Student: How does the starting minibinder sit on its target, a bacterial putative pre-16S rRNA nuclease?

Target: MRIMGLDFGKKTIGVAISDENSITAQPLKTILRASRDKDMTELKEIIRAFEVSSVVVGLPVNMNGTYGPQSETVLKFIETVKAETGLPVVPWDERLSTMAVNKVLIEGDISRKKRKEVVDKLAASYILQGYLDSRGRLSP

Starting binder: GDDDDDDADDRLVRRLLPIFRRLPPRRVERFLRRNGLPPDDDMYDVLKRLVRQKGRAYFQVLAYALEDDDQ

Tutor: All structures and binding outcomes here come from computation, not measurement. The binder's helix 4 lays Val61 against the target's Val101, Val104, Leu105 and Tyr126, and Tyr64 against target Pro27 and Leu122. From helix 2, binder Arg27, Arg30 and Arg34 reach the target's acidic Glu107–Asp109 stretch. Each variant is made from, and compared with, the best design so far: the incumbent.

Student: What do R34Y, L66Q and D68W do together?

Tutor: The variant ranks far lower. In the incumbent, Arg34 and Asp68 form salt bridges with target Asp109 and Lys114 respectively, while Leu66 meets target Ile110. Losing both charges and a nonpolar contact could explain it, but the new placement is uncertain.

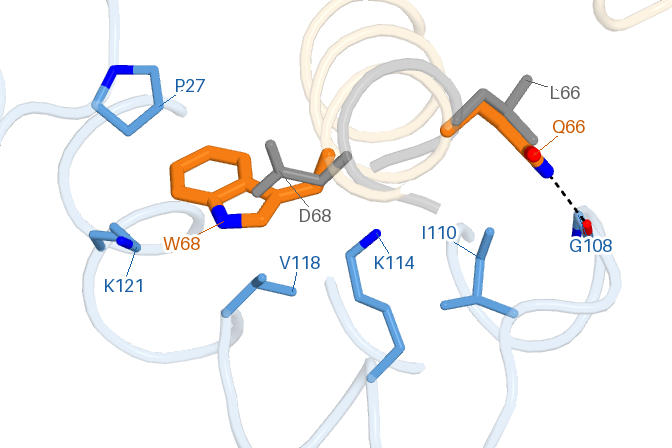
D68W and L66Q appear near target Ile110 and Lys114, with old side chains gray, new ones orange and target residues blue. Dashes in these pictures mark polar contacts in a single prediction; the text counts only contacts that most of the models share.

Student: And R56Y, Q60M and Y64L?

Tutor: The calculation disfavors them. These helix 4 replacements remove the charge paired with target Asp133, the amide bonded to target Gln129 and the ring against target Pro27 and Leu122. Any could matter, and no reliable arrangement emerges.

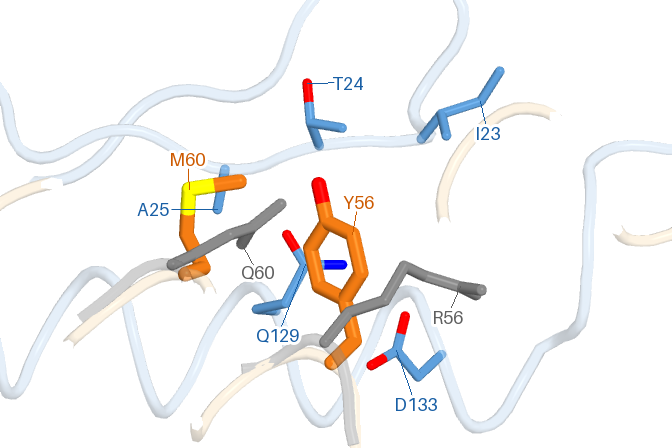
R56Y and Q60M are overlaid on the earlier pose, near target Gln129 and Asp133.

Student: What about R27N alone?

Tutor: It ranks lower. Arg27 hydrogen-bonds to the backbone of target Gly108 and Asp109, whereas asparagine only grazes the latter. It is probably too short to make those bonds.

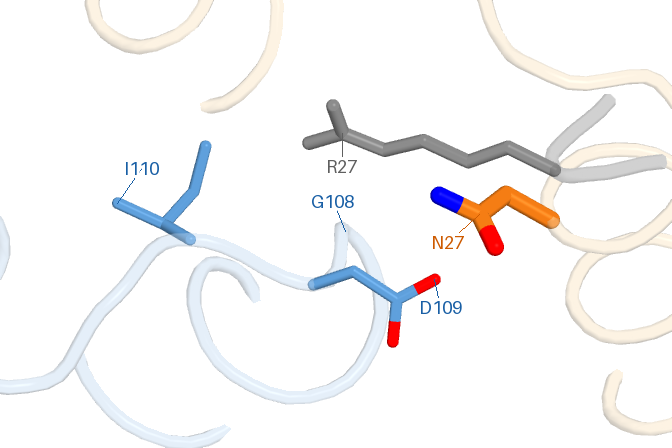
R27N is shown beside target Gly108 and Asp109.

Student: Does D69E matter?

Tutor: It ranks higher and becomes the incumbent. Either acid, late in helix 4, only brushes the target around Ile110. Elsewhere, binder Tyr64 gains contact with target Val118, which may help, although binder Asp68 now lies near the like-charged target Glu117.

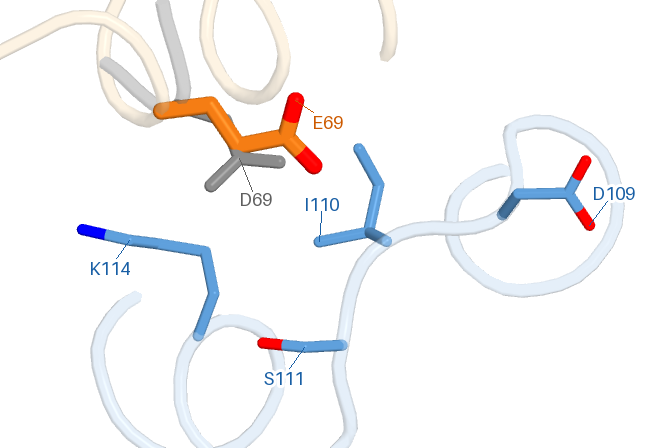
D69E is shown with target Asp109, Ile110, Ser111 and Lys114.

Student: How does A57G fare?

Tutor: It is predicted to be tolerated, leaving the incumbent in place. Ala57 in helix 4 rests against target Tyr126 and Gln129, which glycine hardly reaches, so the methyl seems to contribute little.

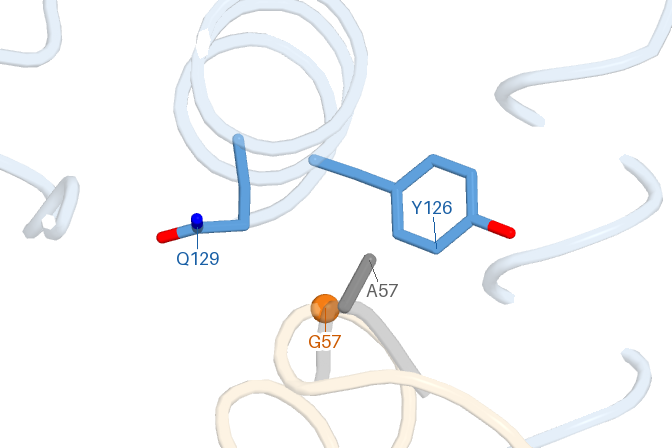
A57G appears beside target Tyr126 and Gln129.

Student: What of R27L, K54R, V61Y and L66M?

Tutor: They are strongly disfavored, with no dependable placement. Leucine cannot make Arg27's side-chain hydrogen bonds, and tyrosine may crowd Val61's nonpolar site. The replacements near target Glu107 and Ile110 are chemically milder, but their effects cannot be separated.

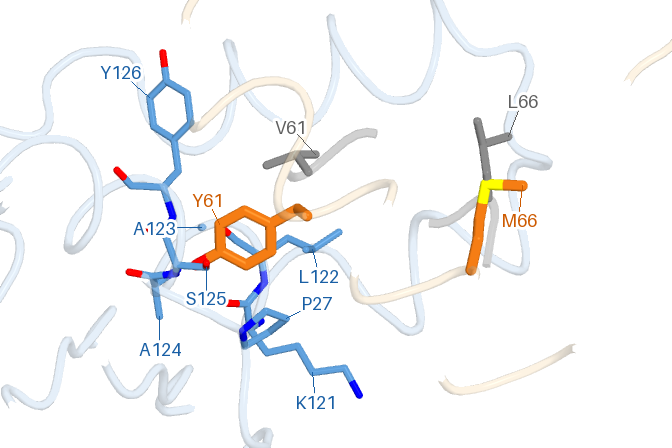
V61Y and L66M are overlaid on the earlier pose, with target Leu122 and Tyr126.

Student: And V61N, D68E and E69D?

Tutor: This variant ranks far lower. Asn61 keeps contact with target Leu122 but loses Val101, Val104 and Leu105, plausibly because an amide suits that oily patch poorly. The salt bridges to target Lys114 and Asp133 also disappear, and the earlier D69E is undone.

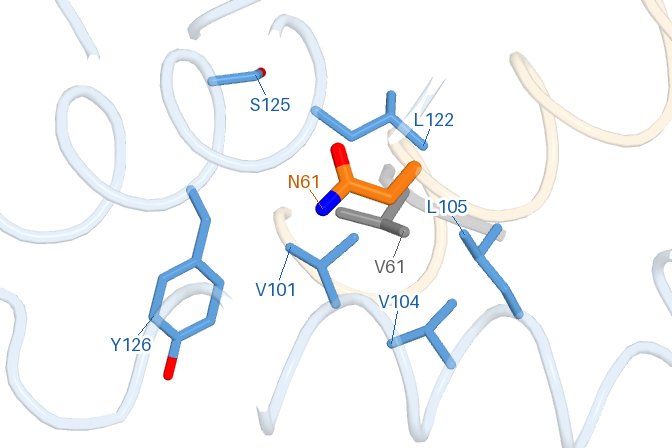
V61N is shown among target Val101, Val104, Leu105 and Leu122.

Student: What happens with D7A, P38S, R56Y and V61P?

Tutor: They are disfavored. Binder positions 7 and 38 make no lasting contact. Tyr56 trades the bridge to target Asp133 for contact with Thr24 and Gln129. Pro61 still meets the nonpolar patch but may distort helix 4. The binder shifts, and its Tyr58 loses target Val104 and Glu107.

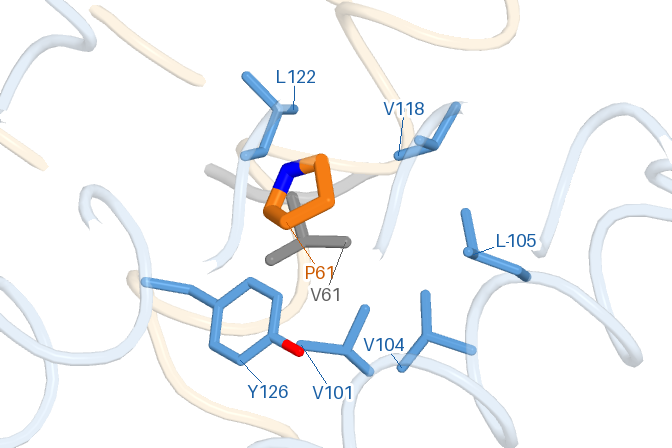
V61P is drawn with target Val101, Leu122 and Tyr126.

Student: What does F31Q do?

Tutor: It is predicted to be very damaging. Phe31 in helix 2 only skims target Glu107. Glutamine adds a hydrogen bond to that residue's backbone, yet binder Tyr64 loses target Val118 and Lys121. Perhaps the phenyl ring supports the binder's own fold, positioning helix 4.

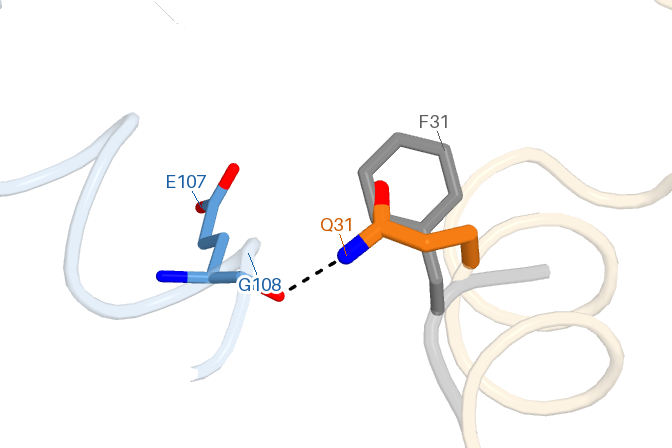
F31Q appears near target Glu107 and Gly108.

Student: How about D5A, E29A, N35Q and D68A?

Tutor: The calculation favors them, and all are carried forward. Ala68 exchanges the salt bridge with target Lys114 for a backbone hydrogen bond, and binder Glu69 settles against target Ile110. Gln35 just reaches target Glu107, while positions 5 and 29 stay off the interface. Removing repulsion from target Glu117 may help, though D68A is not isolated.

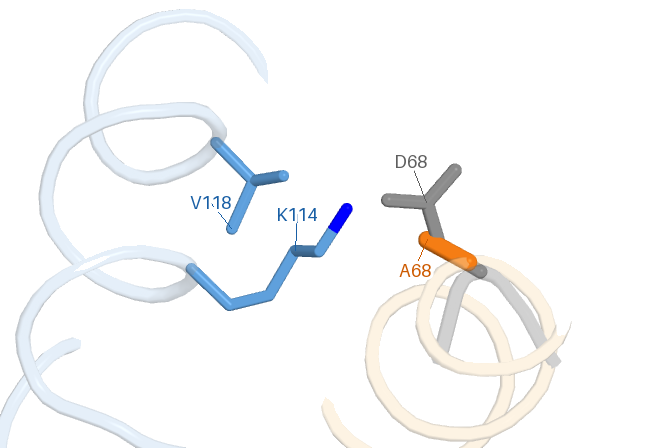
D68A is shown with target Lys114 and Val118.

Student: And A29E, A57P, L62F and Y64V?

Tutor: They rank far lower, and the new contacts are uncertain. Valine probably cannot span Tyr64's site across target Pro27, Val118, Lys121 and Leu122. Proline and the bulkier Phe62 might also disturb helix 4.

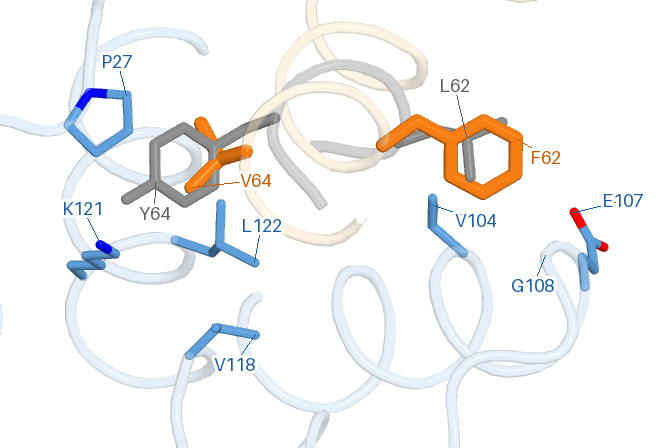
Y64V and L62F appear with target Pro27, Val104 and Leu122.

Student: What about D6E, L23M and A57G?

Tutor: The ranking is about level, so none is kept. Glycine again loosens contact with target Tyr126 and Gln129. The other replacements lie outside the interface, though binder Asp4 picks up target Ile23.

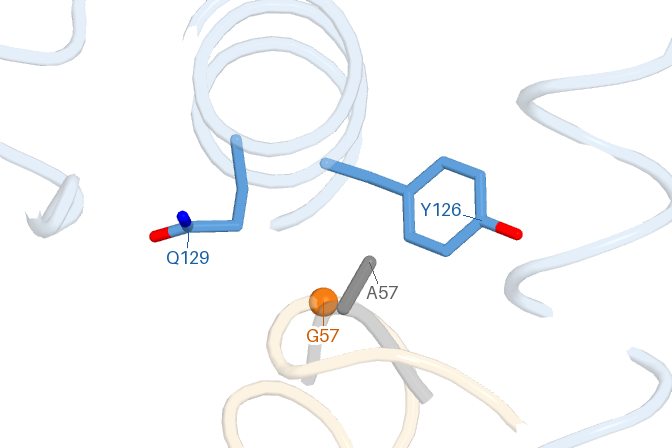
A57G is drawn next to target Tyr126 and Gln129.

Student: And D70L by itself?

Tutor: It is predicted to be tolerated but is not adopted. Neither side chain, at the end of helix 4, engages the target. Binder Ala68 and Glu69 lose their contacts with target Lys114 and Ile110, apparently at little cost.

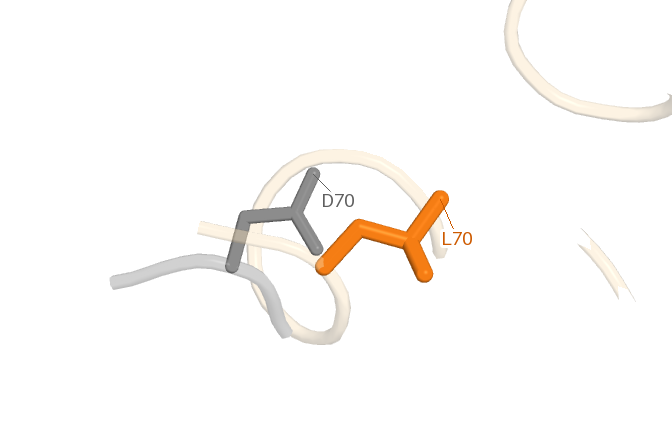
D70L is shown with no target residue close enough to draw.

Student: What follows from R27S, Y58K, Y64K and E69I?

Tutor: The variant is heavily disfavored and cannot be placed reliably. Serine lacks Arg27's reach, both interface tyrosine rings vanish, and Lys64 could repel target Lys121. Any effect of Ile69 near target Ile110 is obscured.

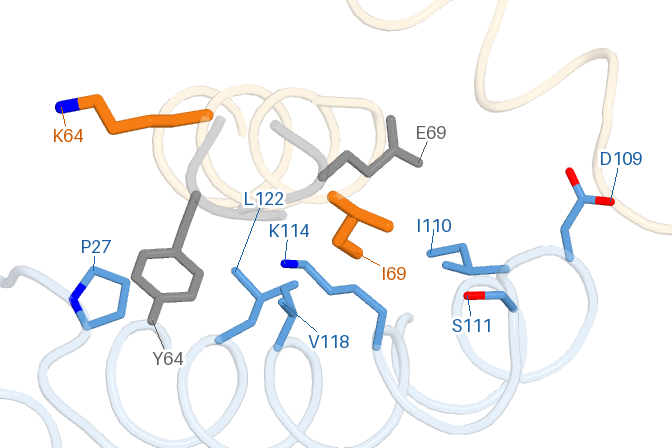
E69I and Y64K appear with target Pro27, Ile110 and Val118.

Student: Does Q53R change anything?

Tutor: It ranks about the same, and the incumbent stays. Neither residue at this helix 3 position holds a target contact, so the added charge seems to find no partner.

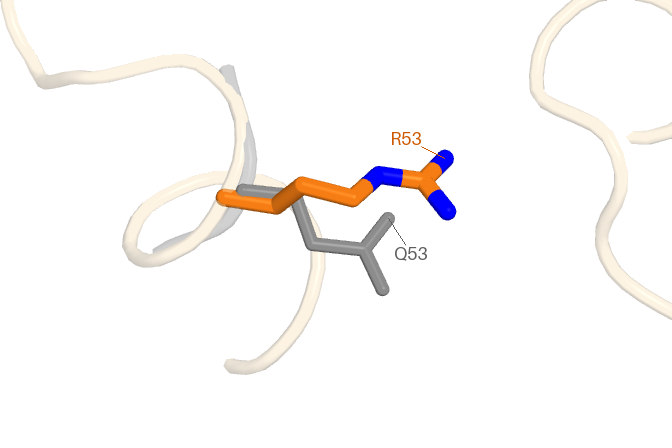
Q53R is shown without any nearby target residue.

Student: How do R11Q, Y58S, A68L and E69K fare?

Tutor: They are predicted to be severely damaging. Ser58 gives up tyrosine's close fit against target Val104 and its hydrogen bond to Glu107. Leu68 gains target Val118, Lys69 leaves target Ile110, and Gln11 remains peripheral. The binder moves, breaking the bonds from Arg27 and Arg34 to the target backbone; new helix 1 contacts apparently cannot compensate.

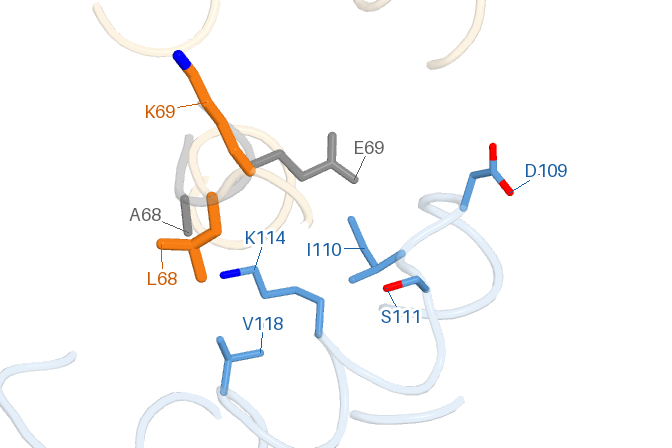
E69K and A68L are drawn with target Ile110, Lys114 and Val118.

Student: What about V61T?

Tutor: It is predicted to be tolerated, though valine stays. Threonine retains target Val104 and Leu122 but loses Val101 and Leu105, while binder Gln60 gains a hydrogen bond to the backbone of target Ala25. Its valine-like branching, absent from asparagine, proline and tyrosine, may be what fits.

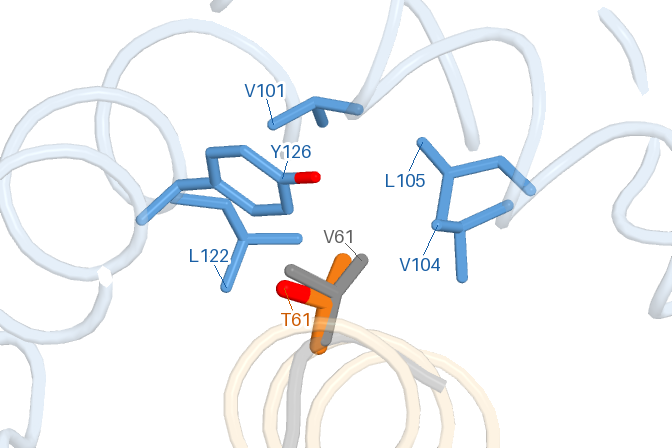
V61T appears among target Val101, Val104, Leu105 and Leu122.

Student: And P18R, L37V and D70L?

Tutor: This variant ranks higher and becomes the incumbent. These positions, in helix 1, a loop and helix 4, have no persistent target contact before or after, and binder Ala68 loses its bond to target Lys114. The contacts do not explain the gain.

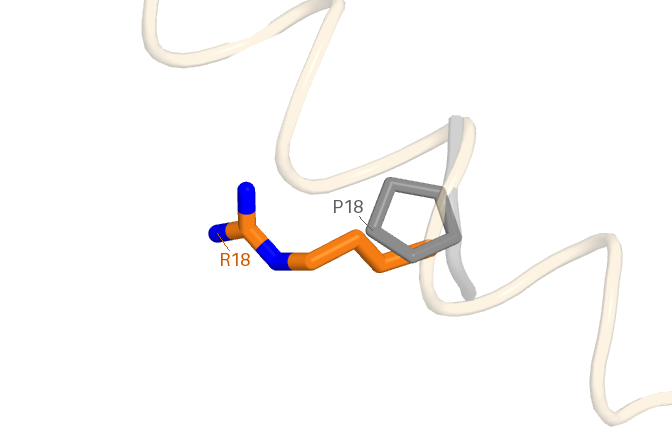
P18R is shown with no target residue in drawing range.

Student: Which design is best overall?

Tutor: That one, which ranks far higher than the start and has a confidently predicted interface. It carries D5A, P18R, E29A, N35Q, L37V, D68A, D69E and D70L.

Final binder: GDDDADDADDRLVRRLLRIFRRLPPRRVARFLRRQGVPPDDDMYDVLKRLVRQKGRAYFQVLAYALEAELQ

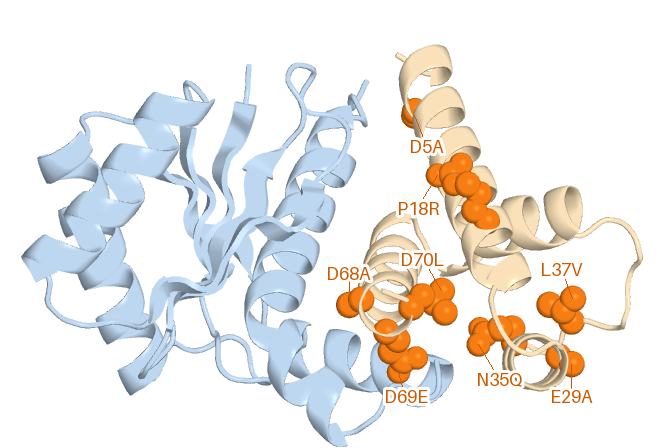
The final complex shows the target in pale blue, the binder in pale orange and side chains differing from the start as orange spheres.

Student: What does this target want from a binder?

Tutor: The predictions favor a compact, branched side chain at binder position 61, against target Val104 and Leu122, flanked by tyrosines at 58 and 64, though those rings are only replaced alongside other residues. They favor a long hydrogen-bond donor, arginine, at 27. The best design also keeps Arg30 and Arg34 paired with target Asp109, Arg56 with target Asp133, and nonpolar Ala65 and Leu66 against target Ile110.

On the binder's periphery, glutamate is preferred to aspartate at 69, and 68 needs no acid. The calculations argue against shortening Arg27 or swapping Phe31 for glutamine, even for an extra hydrogen bond. More tentatively, they disfavor removing the interface tyrosines or putting a bulky ring, an amide or proline at 61.